The target is a bacterial nucleotidyltransferase, possibly a single domain of it.

Target sequence (residues written without a prefix): MTPRTLSRDDILAELRRLKPELSRRYGVNRMALFGSFAKGEARPGSDIDVVVELDEPDLFALVHIKEELESALRCSVDIIPYTELMNGFLKARIQREAVYV

Starting antibody Fv and first template (heavy chain H:, light chain L:, each numbered sequentially): VH: EVQLQESGPSLVKPSQTLSLTCSVTGDSVTKLLLSWIRKFPGNKLEYMGYIYDAGTINYHPSLKSRISITRDTSKNQYYLQLNSVTTEDTATYYCASLPRGVWGAGTTVTVSS VL: DIVLTQSPATLSVTPGDSVSLSCRASQSVSLSLHWYQQKSHESPRLLIKYADVLFSGIPSRFSGSGSGTDFTLSINSVETEDFGMYFCQQENPGSMTFGGGTKLEIK

Predicted starting complex, target first:
């Protein structure tokens, strides 16, 4: 039996399912998939790249969100807080690639 | 599954430095928010500090002049160093990743002459 | 620092009783309040995260409620394995603290 590889649409469905509680608990305003999975270019071992916008900066909230997403998706997740002052190259990449849920 | 295990001396003399090691298995020390917590006689818990991500560190203000938290990614370990200890530092010391809900078994350190 | 005050300090009950343990914060922590159990000679065990979310593997007789400054851990029909210490913990960036604990003991 071959393990099913996560598709872009599978990930988006899970993010949509989880977003209401993540918003309530952690103050998530917006959440998006970006990177290789959003582009359909993911390979075995690729991390899932997720950007979140929070009501207030909160490192612990980001860590909890990461842990919950990794548990639900059973895959490594990179959590990126979106801010207007973030790295310009990363910001441009997110603006180009993000699929918001 | 992430597992944490403390190691270090059980007895330290006053004015010396307490040095503890936490060995981490099941995930990388760079992917976890890793803390030191201690429990005093009388069941009082004190958060001491954490290390996370690219080496972001936070210390409890009461300890900031004496505490150092570091890590070694090649050994998958992180460390507590507490300088100038007194008998008031006698406690059970835990390493933990609180967001993951994972704690080490704890190691009891007595500070005594 | 945010001070967490737990009450009562000791609660004596018979197995089968239902109990509530209180944790009060000196200022609002929103939902960022967690509950731990610690039995003798064991490390703390996470029960409830973010006020009301039951942690994986924790029996459903445990539940949490509250927000802001007033929080409650409830145990419906206490079992013999539930006796021990209970701590609340808050997560404010740069300021993490624990409550003083409530001892749940057999009557």
């Amino acid at each position: 039996m071959t393990p099913r590889t996560l598709s872009r649409d599978d990930i988006l469905a899970e993010l949509r399912r989880l977003k209401p509680e993540l918003s309530r608990r952690y103050g998530v305003n917006r959440m998006a998939l970006f990177g290789s999975f959003a582009k359909g270019e993911a390979r075995p071992g690729s991390d899932i790249d997720v950007v979140v916008e929070l009501d207030e900066p909160d490192l612990f909230a980001l860590v909890h969100i990461k842990e919950e997403l990794e548990s639900a998706l059973r895959c490594s997740v990179d959590i990126i807080p979106y801010t207007e002052l973030m790295n310009g190259f990363l910001k441009a990449r997110i603006q180009r690639e993000a699929v918001y849920v | 599954e992430v597992q944490l295990q403390e190691s270090g001396p059980s007895l330290v003399k006053p004015s010396q430095t307490l040095s503890l090691t936490c060995s981490v298995t099941g995930d990388s020390v760079t992917k976890l928010l890793l803390s030191w917590i201690r429990k005093f006689p009388g069941n009082k818990l004190e958060y001491m500090g954490y290390i996370y991500d690219a080496g972001t560190i936070n210390y409890h203000p009461s300890l900031k002049s004496r505490i150092s938290i570091t890590r070694d990614t090649s050994k998958n370990q992180y460390y507590l160093q507490l300088n100038s200890v007194t008998t008031e530092d006698t406690a059970t010391y835990y390493c933990a990743s609180l967001p993951r809900g994972v704690w080490g078994a704890g190691t009891t350190v007595t500070v005594s002459s | 620092d945010i001070v967490l005050t737990q009450s009562p300090a000791t609660l004596s009950v018979t197995p089968g009783d239902s109990v509530s343990l209180s944790c009060r914060a000196s200022q609002s922590v929103s939902l960022s309040l967690h509950w731990y159990q610690q039995k003798s000679h064991e490390s703390p065990r996470l029960l409830i995260k973010y006020a009301d979310v039951l942690f994986s593997g924790i029996p459903s007789r445990f539940s949490g409620s509250g927000s802001g400054t007033d929080f409650t851990l409830s145990i419906n029909s206490v079992e013999t394995e539930d006796f021990g210490m209970y701590f609340c913990q808050q997560e404010n960036p740069g300021s993490m603290t624990f409550g003083g604990g409530t001892k749940l003991e057999i009557k």

All structures and binding outcomes here are computed, and none has been measured.

The first variant combines L:H34T and L:N92F, and it is a poorer predicted binder than the template. L:H34 in CDR-L1 only grazes H64, and L:N92 in CDR-L3 only grazes F60. Neither replacement finds a lasting partner, and L:E91 stops packing against H64. The old residues may help shape this area despite their light contact.

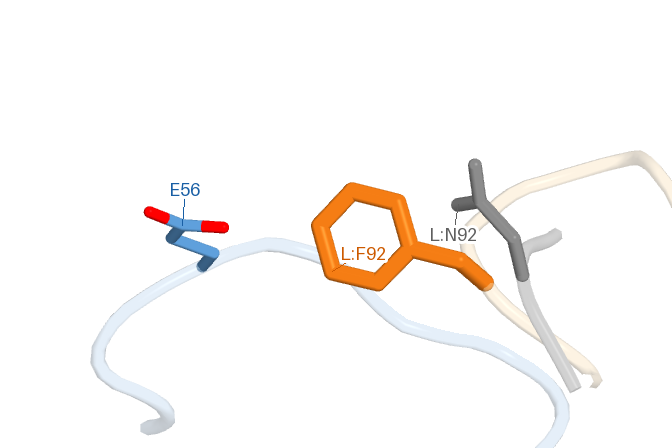
L:N92F near E56, with the old side chain in gray, the new one in orange and the target in blue. Only one of the repeated predictions is pictured each time, with dashes for its possible hydrogen bonds; some don't hold up in repeat predictions, and the text doesn't count them.

With H:L32E and H:Y52Q, predicted affinity falls sharply. H:L32 has no regular target contact, whereas the H:Y52 ring in CDR-H2 lies against L59 and V63. The variant cannot be placed reliably on the target. Glutamine is probably a poor cover for those hydrophobic residues, though the added charge could also contribute.

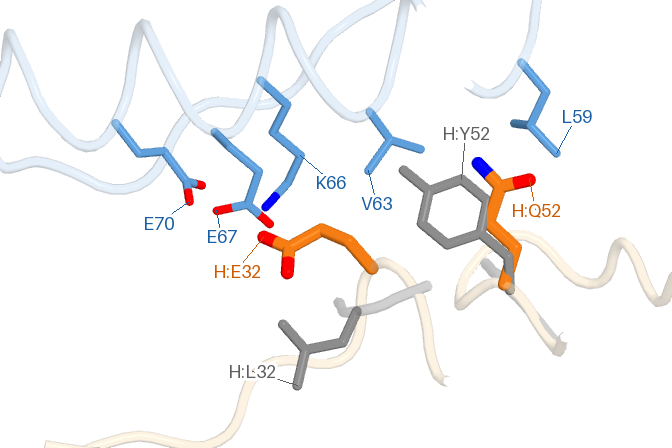
H:Y52Q and H:L32E overlaid on the template's pose, with L59, V63, K66, E67 and E70.

H:L33V with L:M96Y comes out far behind in the prediction. In the template, H:L33 of CDR-H1 and L:M96 of CDR-L3 both meet F60, and the leucine also reaches V63. No dependable binding pose remains. Valine may be too short on one side of F60, or tyrosine too bulky on the other.

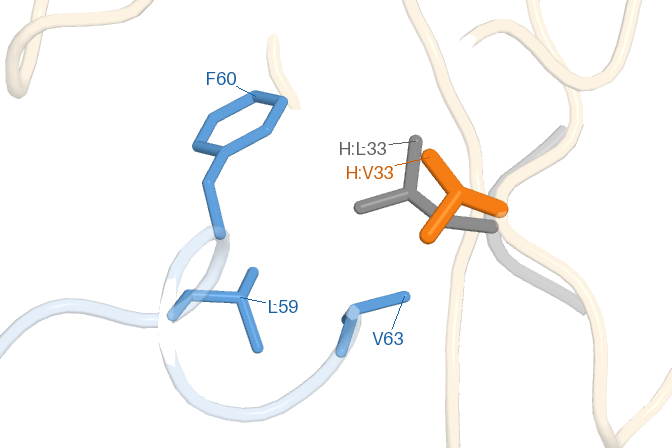
H:L33V overlaid on the template's pose, with L59, F60 and V63.

The next variant carries L:L31W and L:P93Y, and the modelled interface deteriorates. L:L31 rests against R24, but tryptophan merely brushes R24 and R25. L:P93 contacts D58 and F60, while tyrosine contacts E56 and D58. The larger rings thus seem to give up useful packing at both sites.

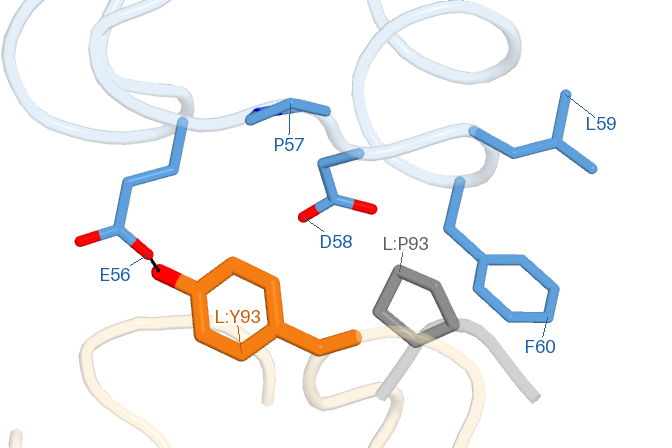
L:P93Y beside the target stretch from E56 to F60.

Pairing H:L33Y with L:Y50F gives a much poorer predicted binder. The template uses H:L33 against F60 and V63, and L:Y50 of CDR-L2 against R25, Y26 and H64. The variant's placement is too uncertain to read contacts from. A ring may crowd the leucine's site, although the lost hydroxyl cannot be excluded as a cause.

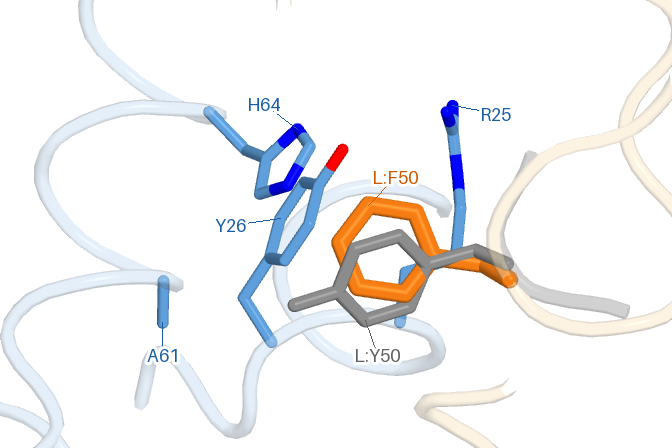
L:Y50F overlaid on the template's pose, with R25, Y26, A61 and H64.

With L:E91S and L:N92H, predicted affinity rises. L:E91 touches F60 and hydrogen-bonds to H64, whereas serine keeps only the F60 contact. Position L:92 swaps a faint contact with F60 for one with E56. Across the interface, H:L33 now reaches L59 and H:P99 reaches F60. Removing a carboxylate beside F60 may let the hydrophobic patch seat better, outweighing the lost hydrogen bond. This variant becomes the template.

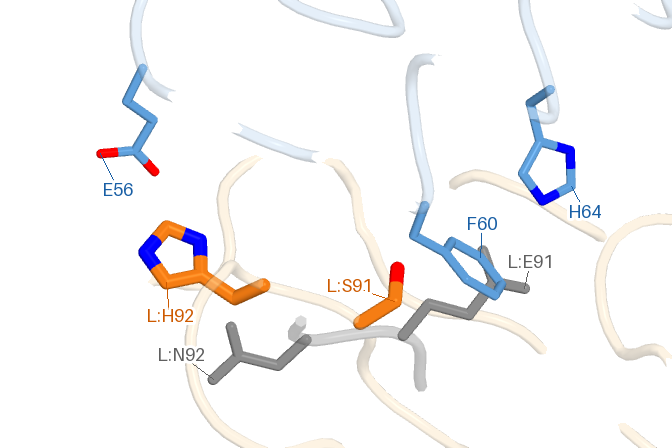
L:E91S and L:N92H with E56, F60 and H64.

L:L31F and L:S91P together make the modelled interface deteriorate markedly. Phenylalanine loses the leucine's contact with R24. Proline keeps the serine's contact with F60, adds D58 and forms a backbone hydrogen bond with L59, but the whole binder shifts. H:D53 gains a salt bridge to K66 while approaching the like-charged D78, and L:S32 hydrogen-bonds to D58. Meanwhile H:Y52 loses its packing with L59, H:P99 with H64 and H:R100 with E67. The new polar contacts apparently do not repay those losses.

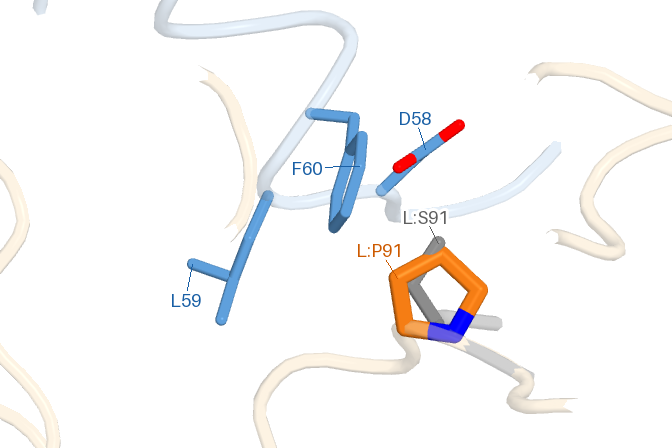
L:S91P with D58, L59 and F60, the template overlaid on the variant's pose.

A variant with L:Y50F and L:H92F comes out behind in the prediction. At L:50, phenylalanine retains Y26, F60 and H64 and gains A61, but lets go of R25. L:F92 sits more closely against E56 than histidine does, placing a nonpolar ring by an acid. L:S32 and L:S91 gain hydrogen bonds to D58, while L:K49 loses a salt bridge to E68 and settles against H64. With gains and losses mixed, the contacts give no clear explanation.

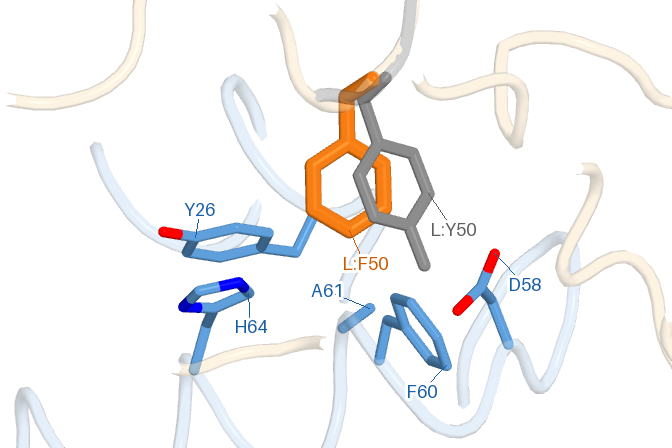
L:Y50F with Y26, D58, F60, A61 and H64, the template overlaid on the variant's pose.

Predicted affinity falls steeply with H:Y50R and L:P93G. In the template, H:Y50 of CDR-H2 covers L59, and L:P93 lies along E56 and D58. The variant has no trustworthy pose. Arginine would bring charge to a hydrophobic contact, and glycine would remove a side chain and loosen CDR-L3, so either could be responsible.

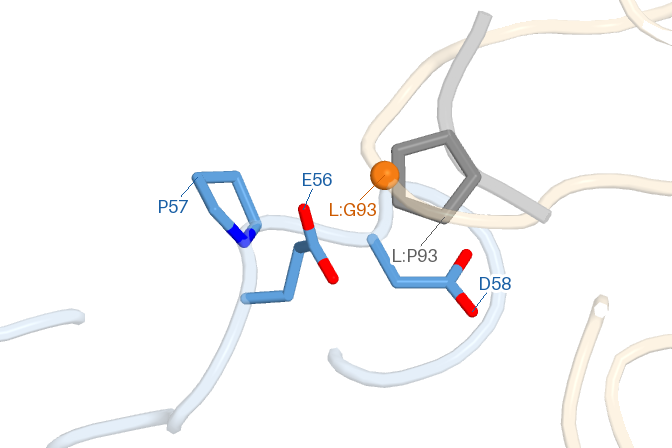
L:P93G with E56, P57 and D58.

The combination of H:L33N and L:M96W is a far poorer predicted binder. H:L33 spans L59, F60 and V63 in this template, and L:M96 also meets F60. Once both are replaced, the binding arrangement is uncertain. A polar amide and a large indole both look ill suited to this closely fitted nonpolar site.

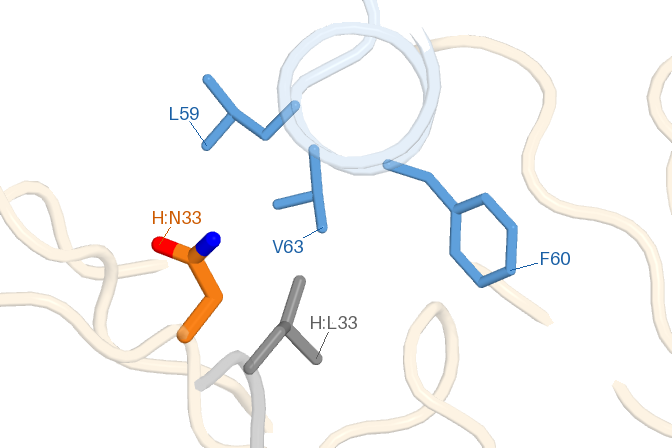
H:L33N with L59, F60 and V63.

With L:P93S and L:M96A, the modelled interface deteriorates greatly. Serine gives up the proline's contacts with E56 and D58 and only skims P57. Alanine scarcely reaches F60, which methionine contacts well, and the salt bridge from L:K49 to E68 disappears. The smaller side chains probably leave CDR-L3 underpacked against the target.

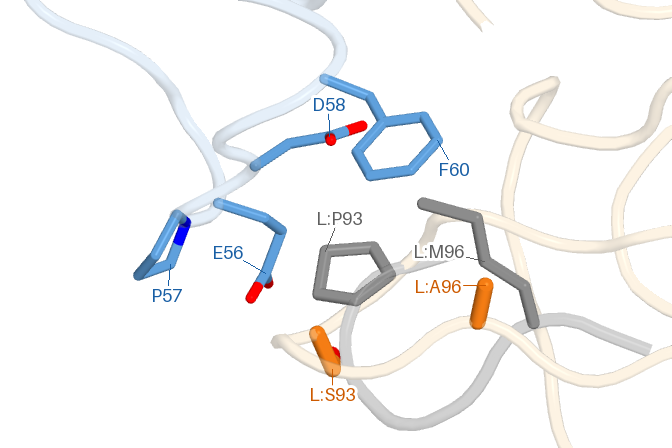
L:P93S and L:M96A with E56, P57, D58 and F60.

H:P99V with L:S91R is a better predicted binder. In CDR-H3, valine keeps the proline's contacts with V63 and H64 but not F60. Arginine touches F60, as serine does, and restores a hydrogen bond from L:91 to H64. Its long chain may suit the job of passing a ring to reach a polar partner, though the two edits cannot be credited separately. L:K49 now sits near the like-charged R25, a possible cost. Both edits enter the template.

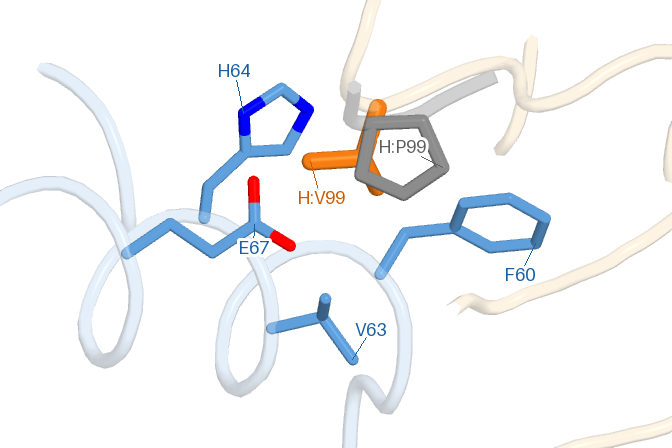
H:P99V with F60, V63, H64 and E67.

The variant carrying L:Y50E and L:D52V falls far behind in the prediction. The edits remove the ring that meets R25, Y26 and H64, along with the aspartate that forms a salt bridge to R24. No reliable pose emerges. CDR-L2 probably loses its hold on this helix, and the new glutamate evidently does not compensate.

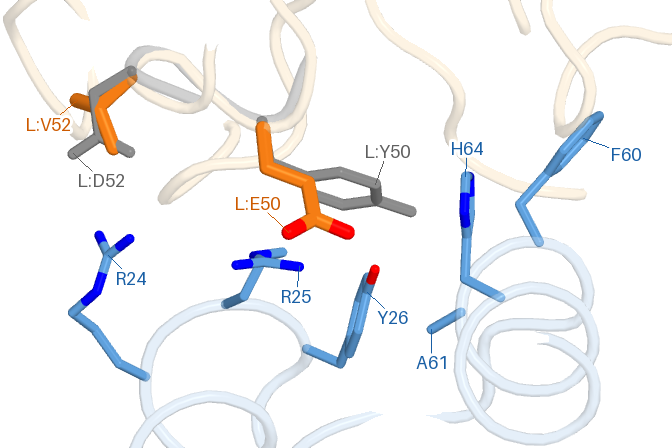
L:Y50E and L:D52V overlaid on the template's pose, with R24, R25, Y26 and H64.

With L:S30R, L:P93R and L:M96V, the modelled interface improves. L:S30 in CDR-L1 has no stable partner, but arginine reaches D55 and forms a salt bridge. L:R93 trades the proline's contacts with P57 and D58 for a salt bridge to E56. Valine maintains the methionine's contact with F60, although H:Y50 loses its own. Matching the acidic loop with positive charges is a plausible source of the gain, but no edit is tested alone. All three are carried into the template.

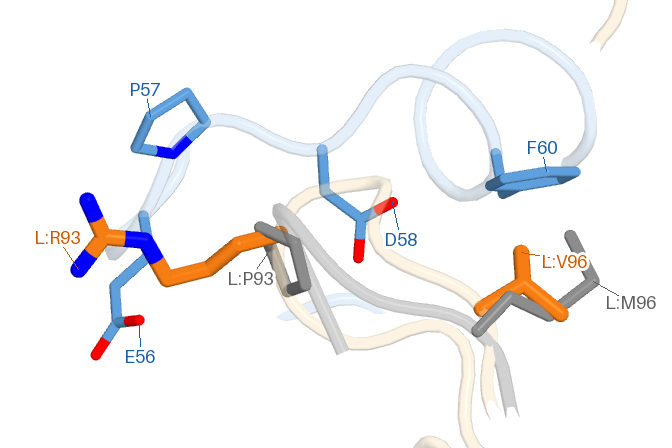
L:P93R and L:M96V with E56, P57, D58 and F60.

H:N58Y, L:R91S and L:G94N leave predicted affinity essentially unchanged. Position H:58 makes no sustained target contact with either side chain. Serine at L:91 keeps F60 but drops the hydrogen bond to H64. Where L:G94 only skirts P57, D58 and F60, asparagine rests against D58 and hydrogen-bonds to the L59 backbone. H:L33 also regains V63, and H:Y50 regains F60. Gains and losses may cancel, and the template stays as it is.

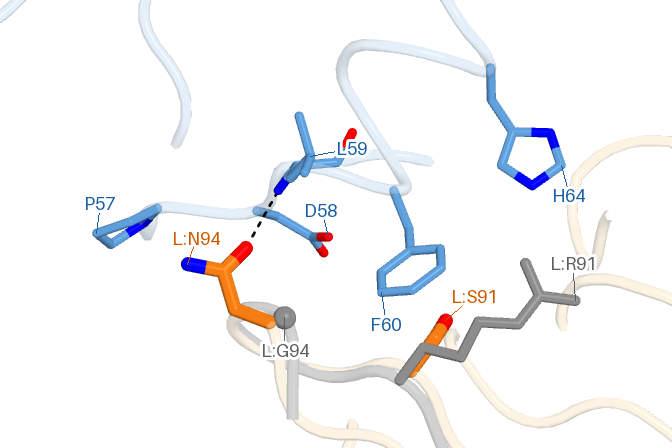
L:G94N and L:R91S with P57, D58, L59, F60 and H64.

The best design overall is this template, a far better predicted binder than the start, with a confidently modelled interface. It differs from the start by H:P99V, L:S30R, L:E91R, L:N92H, L:P93R and L:M96V.

Its sequence: VH: EVQLQESGPSLVKPSQTLSLTCSVTGDSVTKLLLSWIRKFPGNKLEYMGYIYDAGTINYHPSLKSRISITRDTSKNQYYLQLNSVTTEDTATYYCASLVRGVWGAGTTVTVSS VL: DIVLTQSPATLSVTPGDSVSLSCRASQSVRLSLHWYQQKSHESPRLLIKYADVLFSGIPSRFSGSGSGTDFTLSINSVETEDFGMYFCQQRHRGSVTFGGGTKLEIK

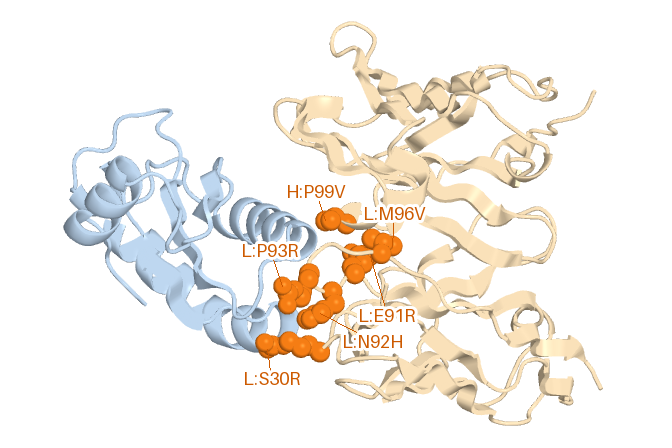
The whole final complex, with the target in pale blue, the binder in pale orange and the changed side chains as orange spheres.

For this target, the predictions favor closely fitted nonpolar side chains over L59, F60 and V63, with complementary charges around them. The centre is carried by leucine at H:33 and H:98, tyrosine at H:50 and H:52, and valine at H:99 and L:96. At L:91, beside F60 and H64, arginine or serine appears in the better designs, so the hydrogen bond to H64 seems optional.

Around that centre, the acidic loop favors arginine at L:30 for D55 and at L:93 for E56, with L:H92 also hydrogen-bonding to E56. H:R100 pairs with E67. The basic helix favors L:D52 and L:L31 at R24, L:V53 at R25, and the L:Y50 ring across R25, Y26 and H64.

The predictions disfavor replacing H:L33 or the contacting tyrosines, placing aromatic rings at L:31, L:92 or L:96, shrinking L:96 to alanine or L:93 to glycine or serine, and putting proline at L:91. Because every variant combines edits, these warnings apply most firmly to the combinations tried.